User: The target is an acyl-CoA thioester hydrolase from Bacillota, possibly just one domain of it, and the binder is an antibody Fv.

Target sequence: MNKIAPYERKVFYYETDKMSIMHHSNYIRIFEETRVHFLAQAGMPFEDIEARGILMPVLSVECSYKRPLTFDEPFAVYPEITGFNGTTLKLSYKIYSRKTGELCVEGSSSHCFTDNDLKPLRTKHNYPDIYALFKEYLGIKTGPET

Starting Fv: VH: EVQLQESGPSLVKPSQTLSLTCSVTGDYYSRIFWSWIRKFPGNKLEYMGYITRSGETDYHPSLKSRISITRDTSKNQHYLQLSSVTTEDTATYYCANSVVLYWGEGTLVTVSA VL: DIVLTQSPATLSVTPGDSVSLSCRASQSVNKVLHWYQQKSHESPRLLIKYASKLESGIPSRFSGSGSGTDFTLSINSVETEDFGMYFCQQVFKYHYTFGGGTKLEIK

Co-folded model of the target and the binder:
């Protein structure tokens, strides 16, 4: 199993509002960046999944905002796969400021697997390598917390 | 990166069990899913089955009564056992990574009296 | 299972010729088809992944095309080292399957 590094970058100017605080909607995009980064590190880049005719539509997203991030502030996102049954996938996200060390955002997302016609797929039988990957990472923590 | 090497006896008598080892060197932790494939004298390739790092297996239906794939993660090794062999099991046996992108060097196993 | 049919079974050419090898699938595999070269007493060597992506270290005279059910491996100006067996493989849907191969031989 590969070691998964957190997703790290700085807040971009265009992501902030008039008060130089990251707009709350941008965290949803950061969750996606984190998923793409996770899959590449796990050895199953998102483009390889898509090449096989598999889509992973988002079913839900939740965010809790604890402290703001400001322009040019470095941060790290720690993902965890919190649920996987072969047809649905759940992740959690924790975002820490690298400047202050404080937890700024908590979130979660849920997904399903579909074909290109958005019909549900069960990965265990036809895509056992994808199934094994998510099962292996289920419950594996990547964050600074225990 | 990852290298795979098959080993085991090159000659097996009919009705015996064929036993092979796949030794993996390099980044074993990046691979969760391991395959066995064989190539018959007529150049026909057959996907035999897989084992995951967690130990889950699946086998080709034609082999399911005779095949066993196991692993020892402390040694970075996977094992193939094929029981009750006949001369029709003569083939070159390969281990490979998850979707058969990287192959071992292969080992010829001849089944004859 | 998805059946892959390769044609021709044997292709005899002289060095310098350009050739095309066909792989046809019994149902769509999108672009999830790989091409391998295998010389005598060697393991298969990956040439093309995902129908058209040239593997690192493979000469640019090799190229792949196709999507769905019809796929082609092309070799521009065959070299003496290119003689051997060529296999296609689909990894779109388990069980993963192989074509019967095309033997590329010197005329």
């Amino acid at each position: 199993m590969n070691k998964i590094a957190p997703y790290e970058r700085k807040v971009f100017y265009y992501e902030t509002d008039k008060m130089s605080i990251m707009h709350h909607s941008n965290y949803i995009r950061i969750f996606e960046e984190t998923r793409v980064h996770f899959l590449a590190q796990a050895g199953m880049p998102f483009e390889d999944i898509e090449a096989r005719g598999i889509l992973m539509p988002v079913l839900s997203v939740e965010c809790s905002y604890k402290r703001p991030l400001t322009f040019d502030e470095p941060f790290a996102v720690y993902p965890e796969i919190t649920g996987f049954n072969g047809t649905t996938l759940k992740l959690s996200y924790k975002i820490y400021s690298r400047k202050t060390g404080e937890l700024c955002v908590e979130g979660s997302s849920s997904h399903c697997f579909t074909d290109n016609d958005l019909k549900p797929l069960r990965t265990k039988h036809n895509y056992p390598d994808i199934y094994a990957l998510f099962k292996e990472y289920l419950g594996i923590k990547t964050g600074p917390e225990t | 990166e990852v290298q795979l090497q098959e080993s085991g006896p090159s000659l097996v008598k009919p009705s015996q069990t064929l036993s092979l080892t796949c030794s993996v060197t390099g980044d074993y932790y990046s691979r969760i899913f391991w395959s066995w494939i064989r190539k018959f004298p007529g150049n026909k390739l057959e996907y035999m089955g897989y084992i995951t790092r967690s130990g889950e297996t699946d086998y080709h239906p034609s082999l399911k009564s005779r095949i066993s794939i196991t692993r020892d993660t402390s040694k970075n090794q996977h094992y193939l056992q094929l029981s009750s062999v006949t001369t029709e099991d003569t083939a070159t046996y390969y281990c490979a990574n998850s979707v058969v992108l990287y192959w071992g060097e292969g080992t010829l196993v001849t089944v004859s009296a | 299972d998805i059946v892959l049919t390769q044609s021709p079974a044997t292709l005899s050419v002289t060095p310098g010729d350009s050739v095309s090898l066909s792989c046809r699938a019994s149902q769509s595999v999108n672009k999830v088809l790989h091409w391998y070269q295998q010389k005598s007493h060697e393991s298969p060597r990956l040439l093309i992944k995902y129908a058209s992506k040239l593997e690192s270290g493979i000469p640019s005279r090799f190229s792949g095309s196709g999507s769905g059910t019809d796929f082609t491996l092309s070799i521009n100006s065959v070299e003496t080292e290119d003689f051997g067996m060529y296999f296609c493989q689909q990894v779109f849907k388990y069980h993963y399957t192989f074509g019967g191969g095309t033997k590329l031989e010197i005329k």

Where does the antibody sit?

Reply: It spans the target's helical stretch around D48, A51 and R52, the loop containing N126, and the helix that runs on through P128, D129, A132 and K135. Numbering is sequential along each chain, rather than following an antibody scheme. All structures and binding effects here are model predictions, and experiments might show something different.

User: Each trial builds on the best design so far, the parent sequence. What happens with VH S54N and VL K53R together?

Reply: The pair ranks worse than the starting design. Neither original residue, in CDR-H2 and CDR-L2 respectively, has a persistent target contact. Both replacements look mild, yet the variant cannot be placed reliably on the target, and the contacts do not say why.

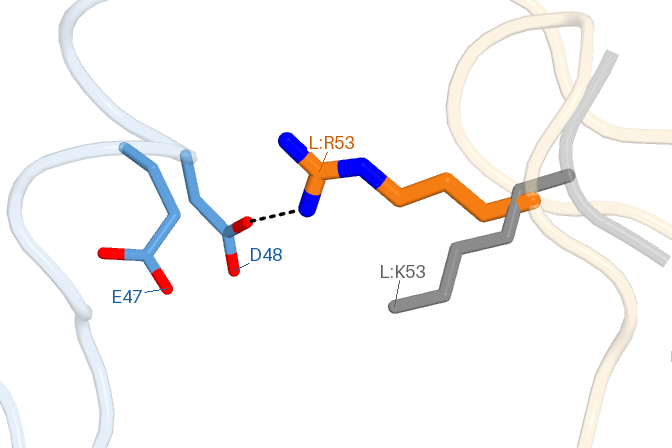
VL K53R is shown near target E47 and D48, with the old side chain gray, the new one orange and target residues blue. Dashes in these pictures mark polar contacts in a single prediction; the text counts only contacts that most of the models share.

User: What about VL N30H, in CDR-L1?

Reply: It is disfavored by the calculation. The asparagine only grazes target A51, R52, G53 and N116. Histidine puts a larger ring at that edge, but the model finds no dependable binding arrangement from which to read a cause.

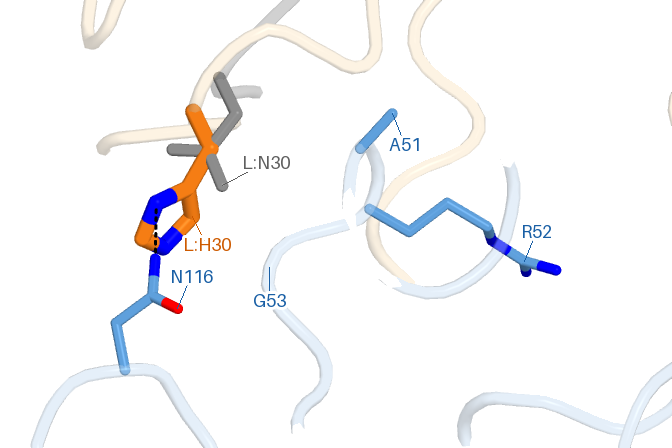
VL N30H is shown with target A51, R52, G53 and N116.

User: And VH Y29L with VL Y96E?

Reply: Predicted binding is much weaker. VH Y29 in CDR-H1 brushes target N2, while VL Y96 in CDR-L3 lightly touches target R52, P128 and D129. The variant's placement is uncertain. A glutamate near target D129 could be repelled, but either replacement might be responsible.

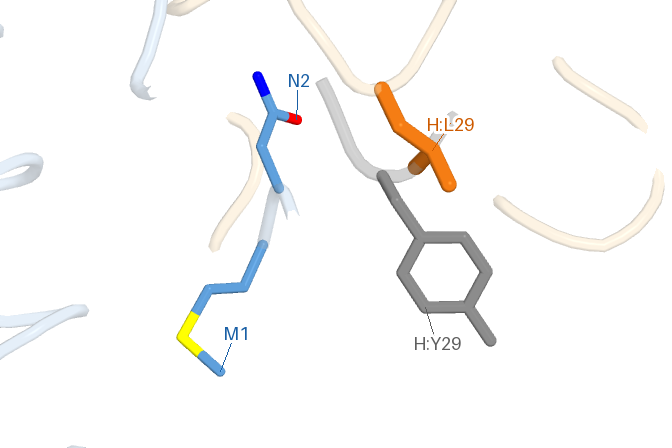
VH Y29L appears beside target M1 and N2.

User: How does VH S30G fare?

Reply: It ranks about the same. This CDR-H1 serine has only a glancing contact with target N2, and glycine has no lasting one, so the side chain seems to contribute little. The parent sequence stays as it is.

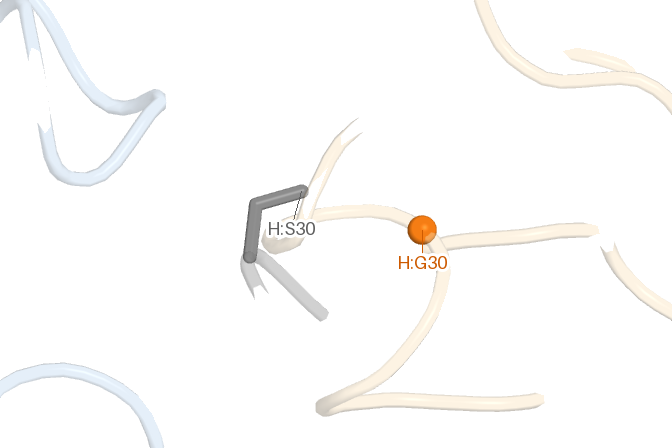
VH S30G is shown with the old binder laid onto the new pose and no target residue close enough to draw.

User: What if VH Y29E is combined with VH F33S?

Reply: That combination underperforms badly in silico. VH Y29 is marginal to the interface, but VH F33, also in CDR-H1, rests against target P128 and D129. Serine cannot supply that broad nonpolar surface. This is a plausible cause, though the replacements come together and the variant has no trustworthy pose.

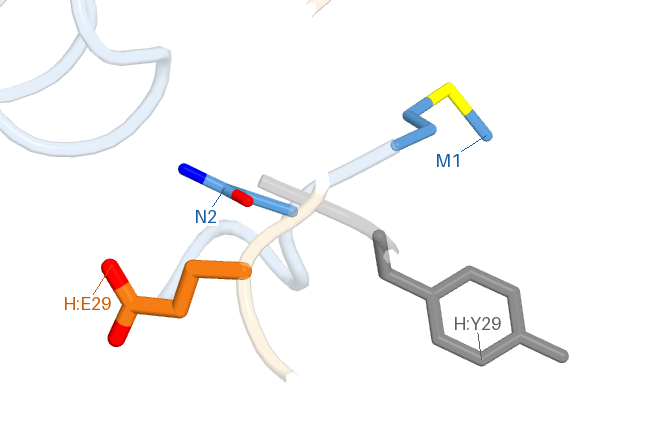
VH Y29E is shown near target M1 and N2, with the variant laid onto the earlier design's pose.

User: What does VL F92V do in CDR-L3?

Reply: Predicted binding is essentially unchanged. Phenylalanine lies against target R52, whereas valine just skims target N126 and Y127. The ring appears dispensable in this setting, but the replacement is not carried forward.

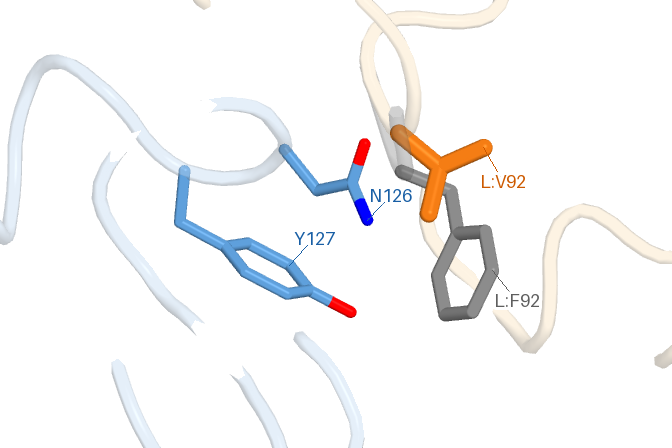
VL F92V is shown by target N126 and Y127, with the old binder laid onto the new pose.

User: How about VH E56D together with VL Y94W?

Reply: This pair is favored by the calculation and becomes the parent sequence. In CDR-H2, the shorter aspartate keeps the salt bridge to target K135. In CDR-L3, tryptophan preserves the backbone-to-backbone hydrogen bond with target N126 and, like tyrosine, covers target N126 and P128. VL V32 also gains contact with target A51. The larger ring may fit the proline better, but neither replacement can be credited alone.

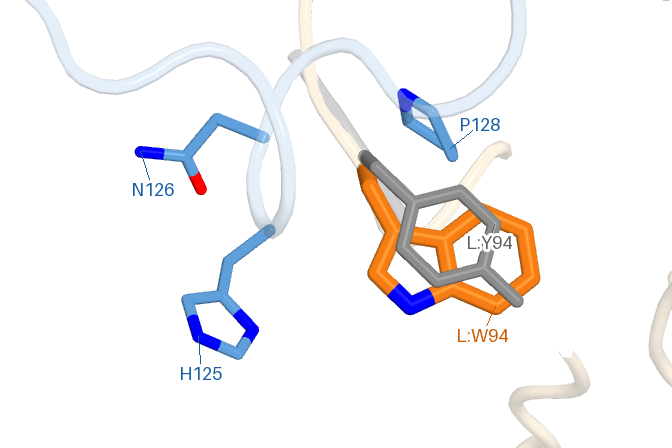
VL Y94W is shown with target H125, N126 and P128.

User: With those in place, what comes of VL V32A in CDR-L1?

Reply: It outperforms the parent sequence by a wide margin in silico and is carried forward. Valine sits against target A51 and R52. Alanine keeps the R52 contact and forms a backbone-to-backbone hydrogen bond with target A51, as does the neighboring VL K31. VL N30 now hydrogen-bonds to the backbone of target E50 and meets target G53. The likely reason is that trimming the branched side chain lets the loop get close enough to pair with the backbone at the helix end.

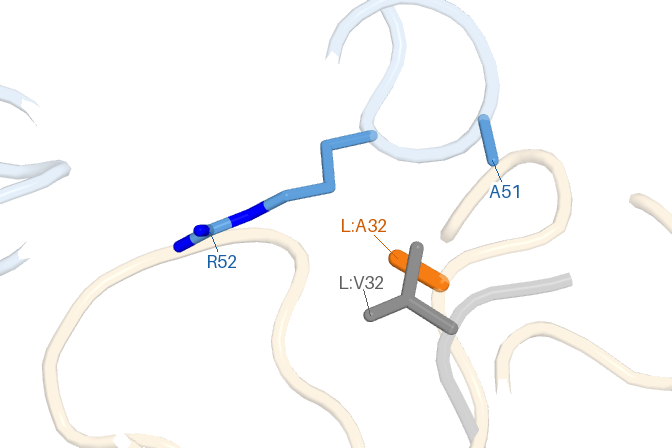
VL V32A appears alongside target A51 and R52.

User: What is the result of VH F33E?

Reply: It ranks far worse. Glutamate still touches target D129 but gives up the ring's contact with target P128, trading a nonpolar fit for like charges side by side. The disruption reaches CDR-L3: VL K93 loses target N126, and VL W94 loses both its hydrogen bond to that residue and its contact with target P128.

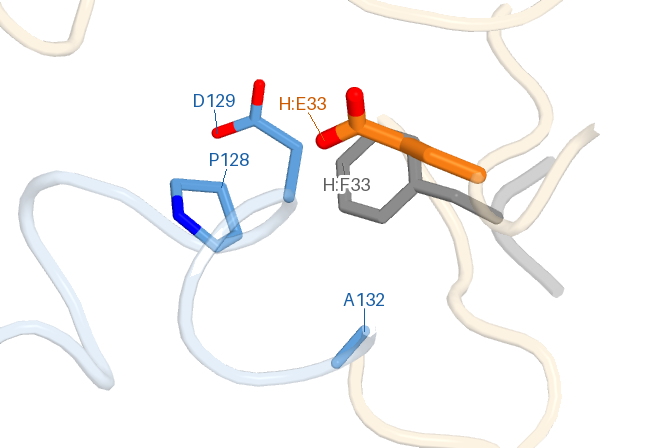
VH F33E is shown with target P128, D129 and A132.

User: And VH Y50S, in CDR-H2?

Reply: The calculation strongly disfavors it. Tyrosine leans on target P128, while serine makes no consistent target contact. The VH D56 salt bridge to target K135 disappears, as do the contacts of VL K93 with target N126 and VL Y96 with target P128. Aromatic faces suit proline rings, and this one may help seat both chains.

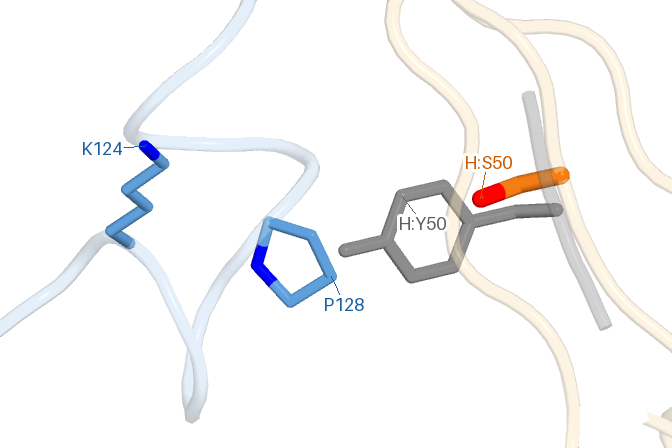
VH Y50S is shown near target K124 and P128.

User: What about VH Y28L with VH Y50R?

Reply: Predicted binding is far weaker. In CDR-H1, VH Y28 touches target M1 and hydrogen-bonds to target E136, and leucine does neither. Arginine at VH 50 still reaches target P128, yet VH D56 loses its salt bridge, VH I32 loses target E136, and VL K93 loses target N126. This trial cannot apportion the damage between the replacements.

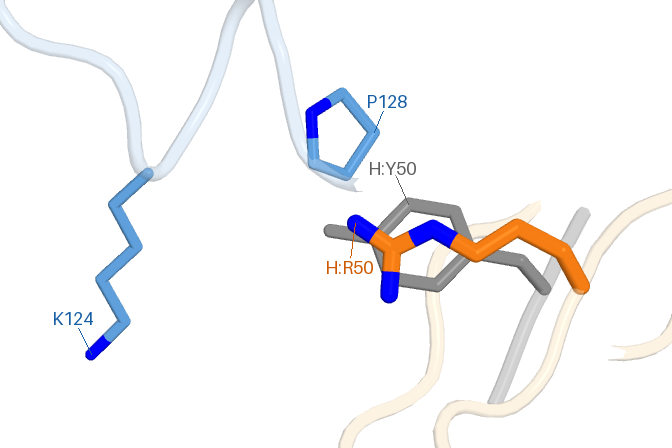
VH Y50R appears with target K124 and P128.

User: How do VH T52M and VL N30Q perform together?

Reply: They underperform in silico. In CDR-H2, methionine extends the threonine's contact with target A132 to P128 and Y131 as well. Glutamine at VL 30 hydrogen-bonds to target N116, abandoning the asparagine's bonds to the backbone of target E50 and A51. VH D56 switches from target K135 to K124, VH Y29 gains a hydrogen bond to the backbone of target G43, and VL K93 leaves target N126. The longer side chains may shift the fit, with the new contacts failing to repay the lost ones.

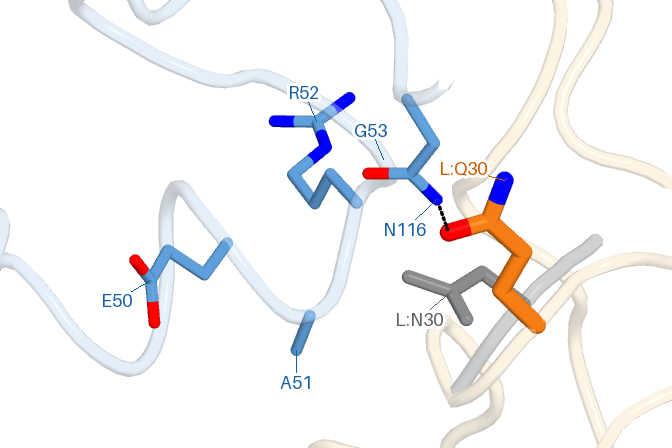
VL N30Q is shown with target E50, A51, R52, G53 and N116.

User: What does VH Y50R do by itself?

Reply: It ranks much worse, and the model cannot settle on a convincing pose. So losing this tyrosine is costly even with VH Y28 intact. Since serine and arginine both fail to substitute, target P128 probably prefers an aromatic face here to a small polar group or a flexible charged chain.

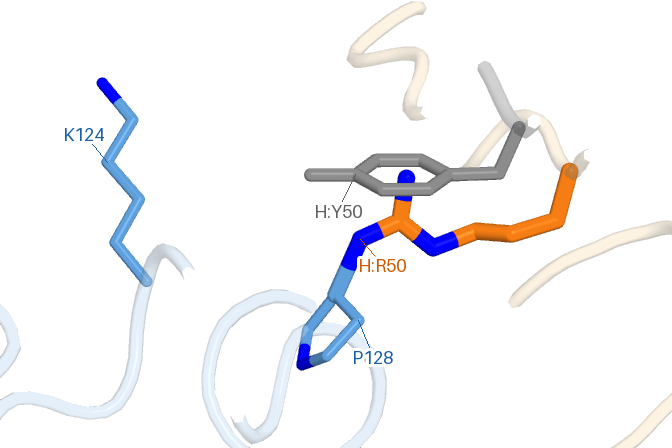
VH Y50R, as a single replacement, is shown near target K124 and P128.

User: And VL A32L?

Reply: It is heavily disfavored by the calculation. Leucine still contacts target R52, but the backbone hydrogen bond to target A51 is gone. VL N30 also loses its bonds to the backbone of target E50 and A51 and its contact with target G53. Alanine beats both valine and leucine, which suggests that bulk here holds the loop away from the helix.

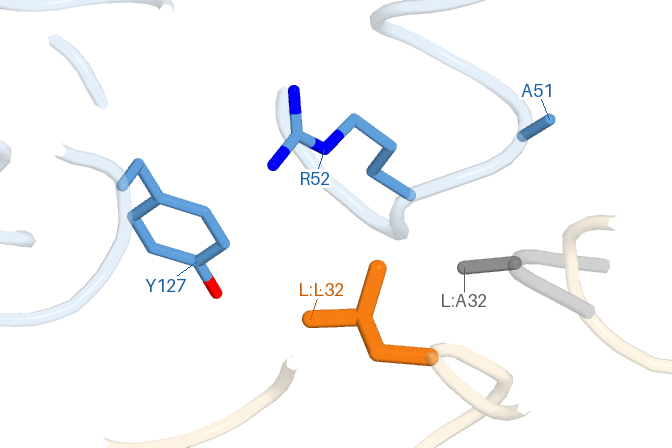
VL A32L appears with target A51, R52 and Y127.

User: What happens with VL Y96A?

Reply: Predicted binding is weaker. In the current parent sequence, this tyrosine hydrogen-bonds to target R52 and D129 and lies against target P128, apparently linking the two helical patches. Alanine has neither the hydroxyl nor the reach and keeps no stable contact. The VH D56 salt bridge also goes, along with the VL N30 bond to target A51 and the VL K93 contact with target N126.

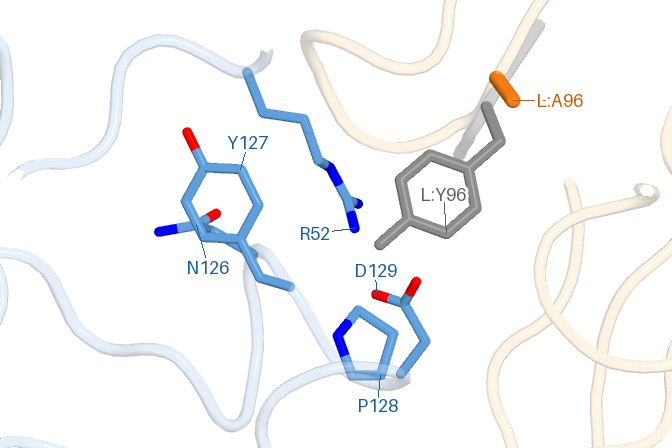
VL Y96A is shown with target R52, N126, Y127, P128 and D129.

User: What about VL N30H on this parent sequence?

Reply: This time it ranks better and is kept. Histidine gives up the asparagine's hydrogen bonds to the target backbone and nestles against target R52 and G53. VL F92 gains a backbone hydrogen bond to target R52, and both it and VL K93 reach target Y127, although VL Y96 loses its bond to target R52. The same replacement ranked worse on the starting design, so context matters. Perhaps the closer approach allowed by VL A32 positions the ring usefully, though VH D56 and VL W94 are also new since then.

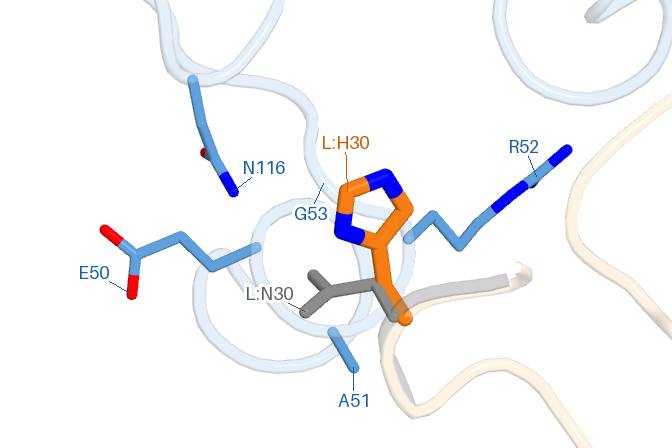
VL N30H is shown beside target E50, A51, R52, G53 and N116.

User: Which design is best overall?

Reply: The one carrying VH E56D with VL N30H, V32A and Y94W. It ranks far better than the start, and its predicted interface is confident.

Final Fv: VH: EVQLQESGPSLVKPSQTLSLTCSVTGDYYSRIFWSWIRKFPGNKLEYMGYITRSGDTDYHPSLKSRISITRDTSKNQHYLQLSSVTTEDTATYYCANSVVLYWGEGTLVTVSA VL: DIVLTQSPATLSVTPGDSVSLSCRASQSVHKALHWYQQKSHESPRLLIKYASKLESGIPSRFSGSGSGTDFTLSINSVETEDFGMYFCQQVFKWHYTFGGGTKLEIK

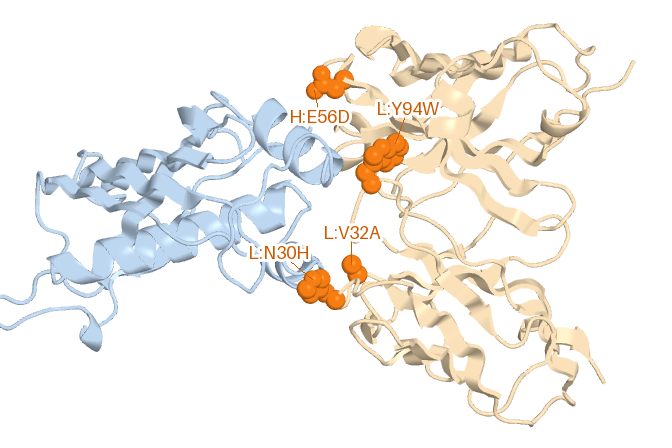
The whole final complex is shown with the target pale blue, the binder pale orange and side chains that differ from the start as orange spheres.

User: So what does this target want from a binder?

Reply: The predictions favor aromatic side chains around target P128: VH F33, VH Y50, VL W94 and VL Y96, whose hydroxyl can also bond to target D129. Beside them, the backbone of VL 94 pairs with target N126, and an acidic residue at VH 56 meets target K135.

At target A51 and R52, they favor a close approach by CDR-L1, with a small alanine at VL 32 leaving room for backbone hydrogen bonds. Histidine at VL 30 is favored only once the other retained replacements are present. VH 30 and VL 92 appear more tolerant, at least in the starting design.

The predictions argue against bulk at VL 32, an acidic side chain facing target D129, and small or charged substitutes for the rings around target P128.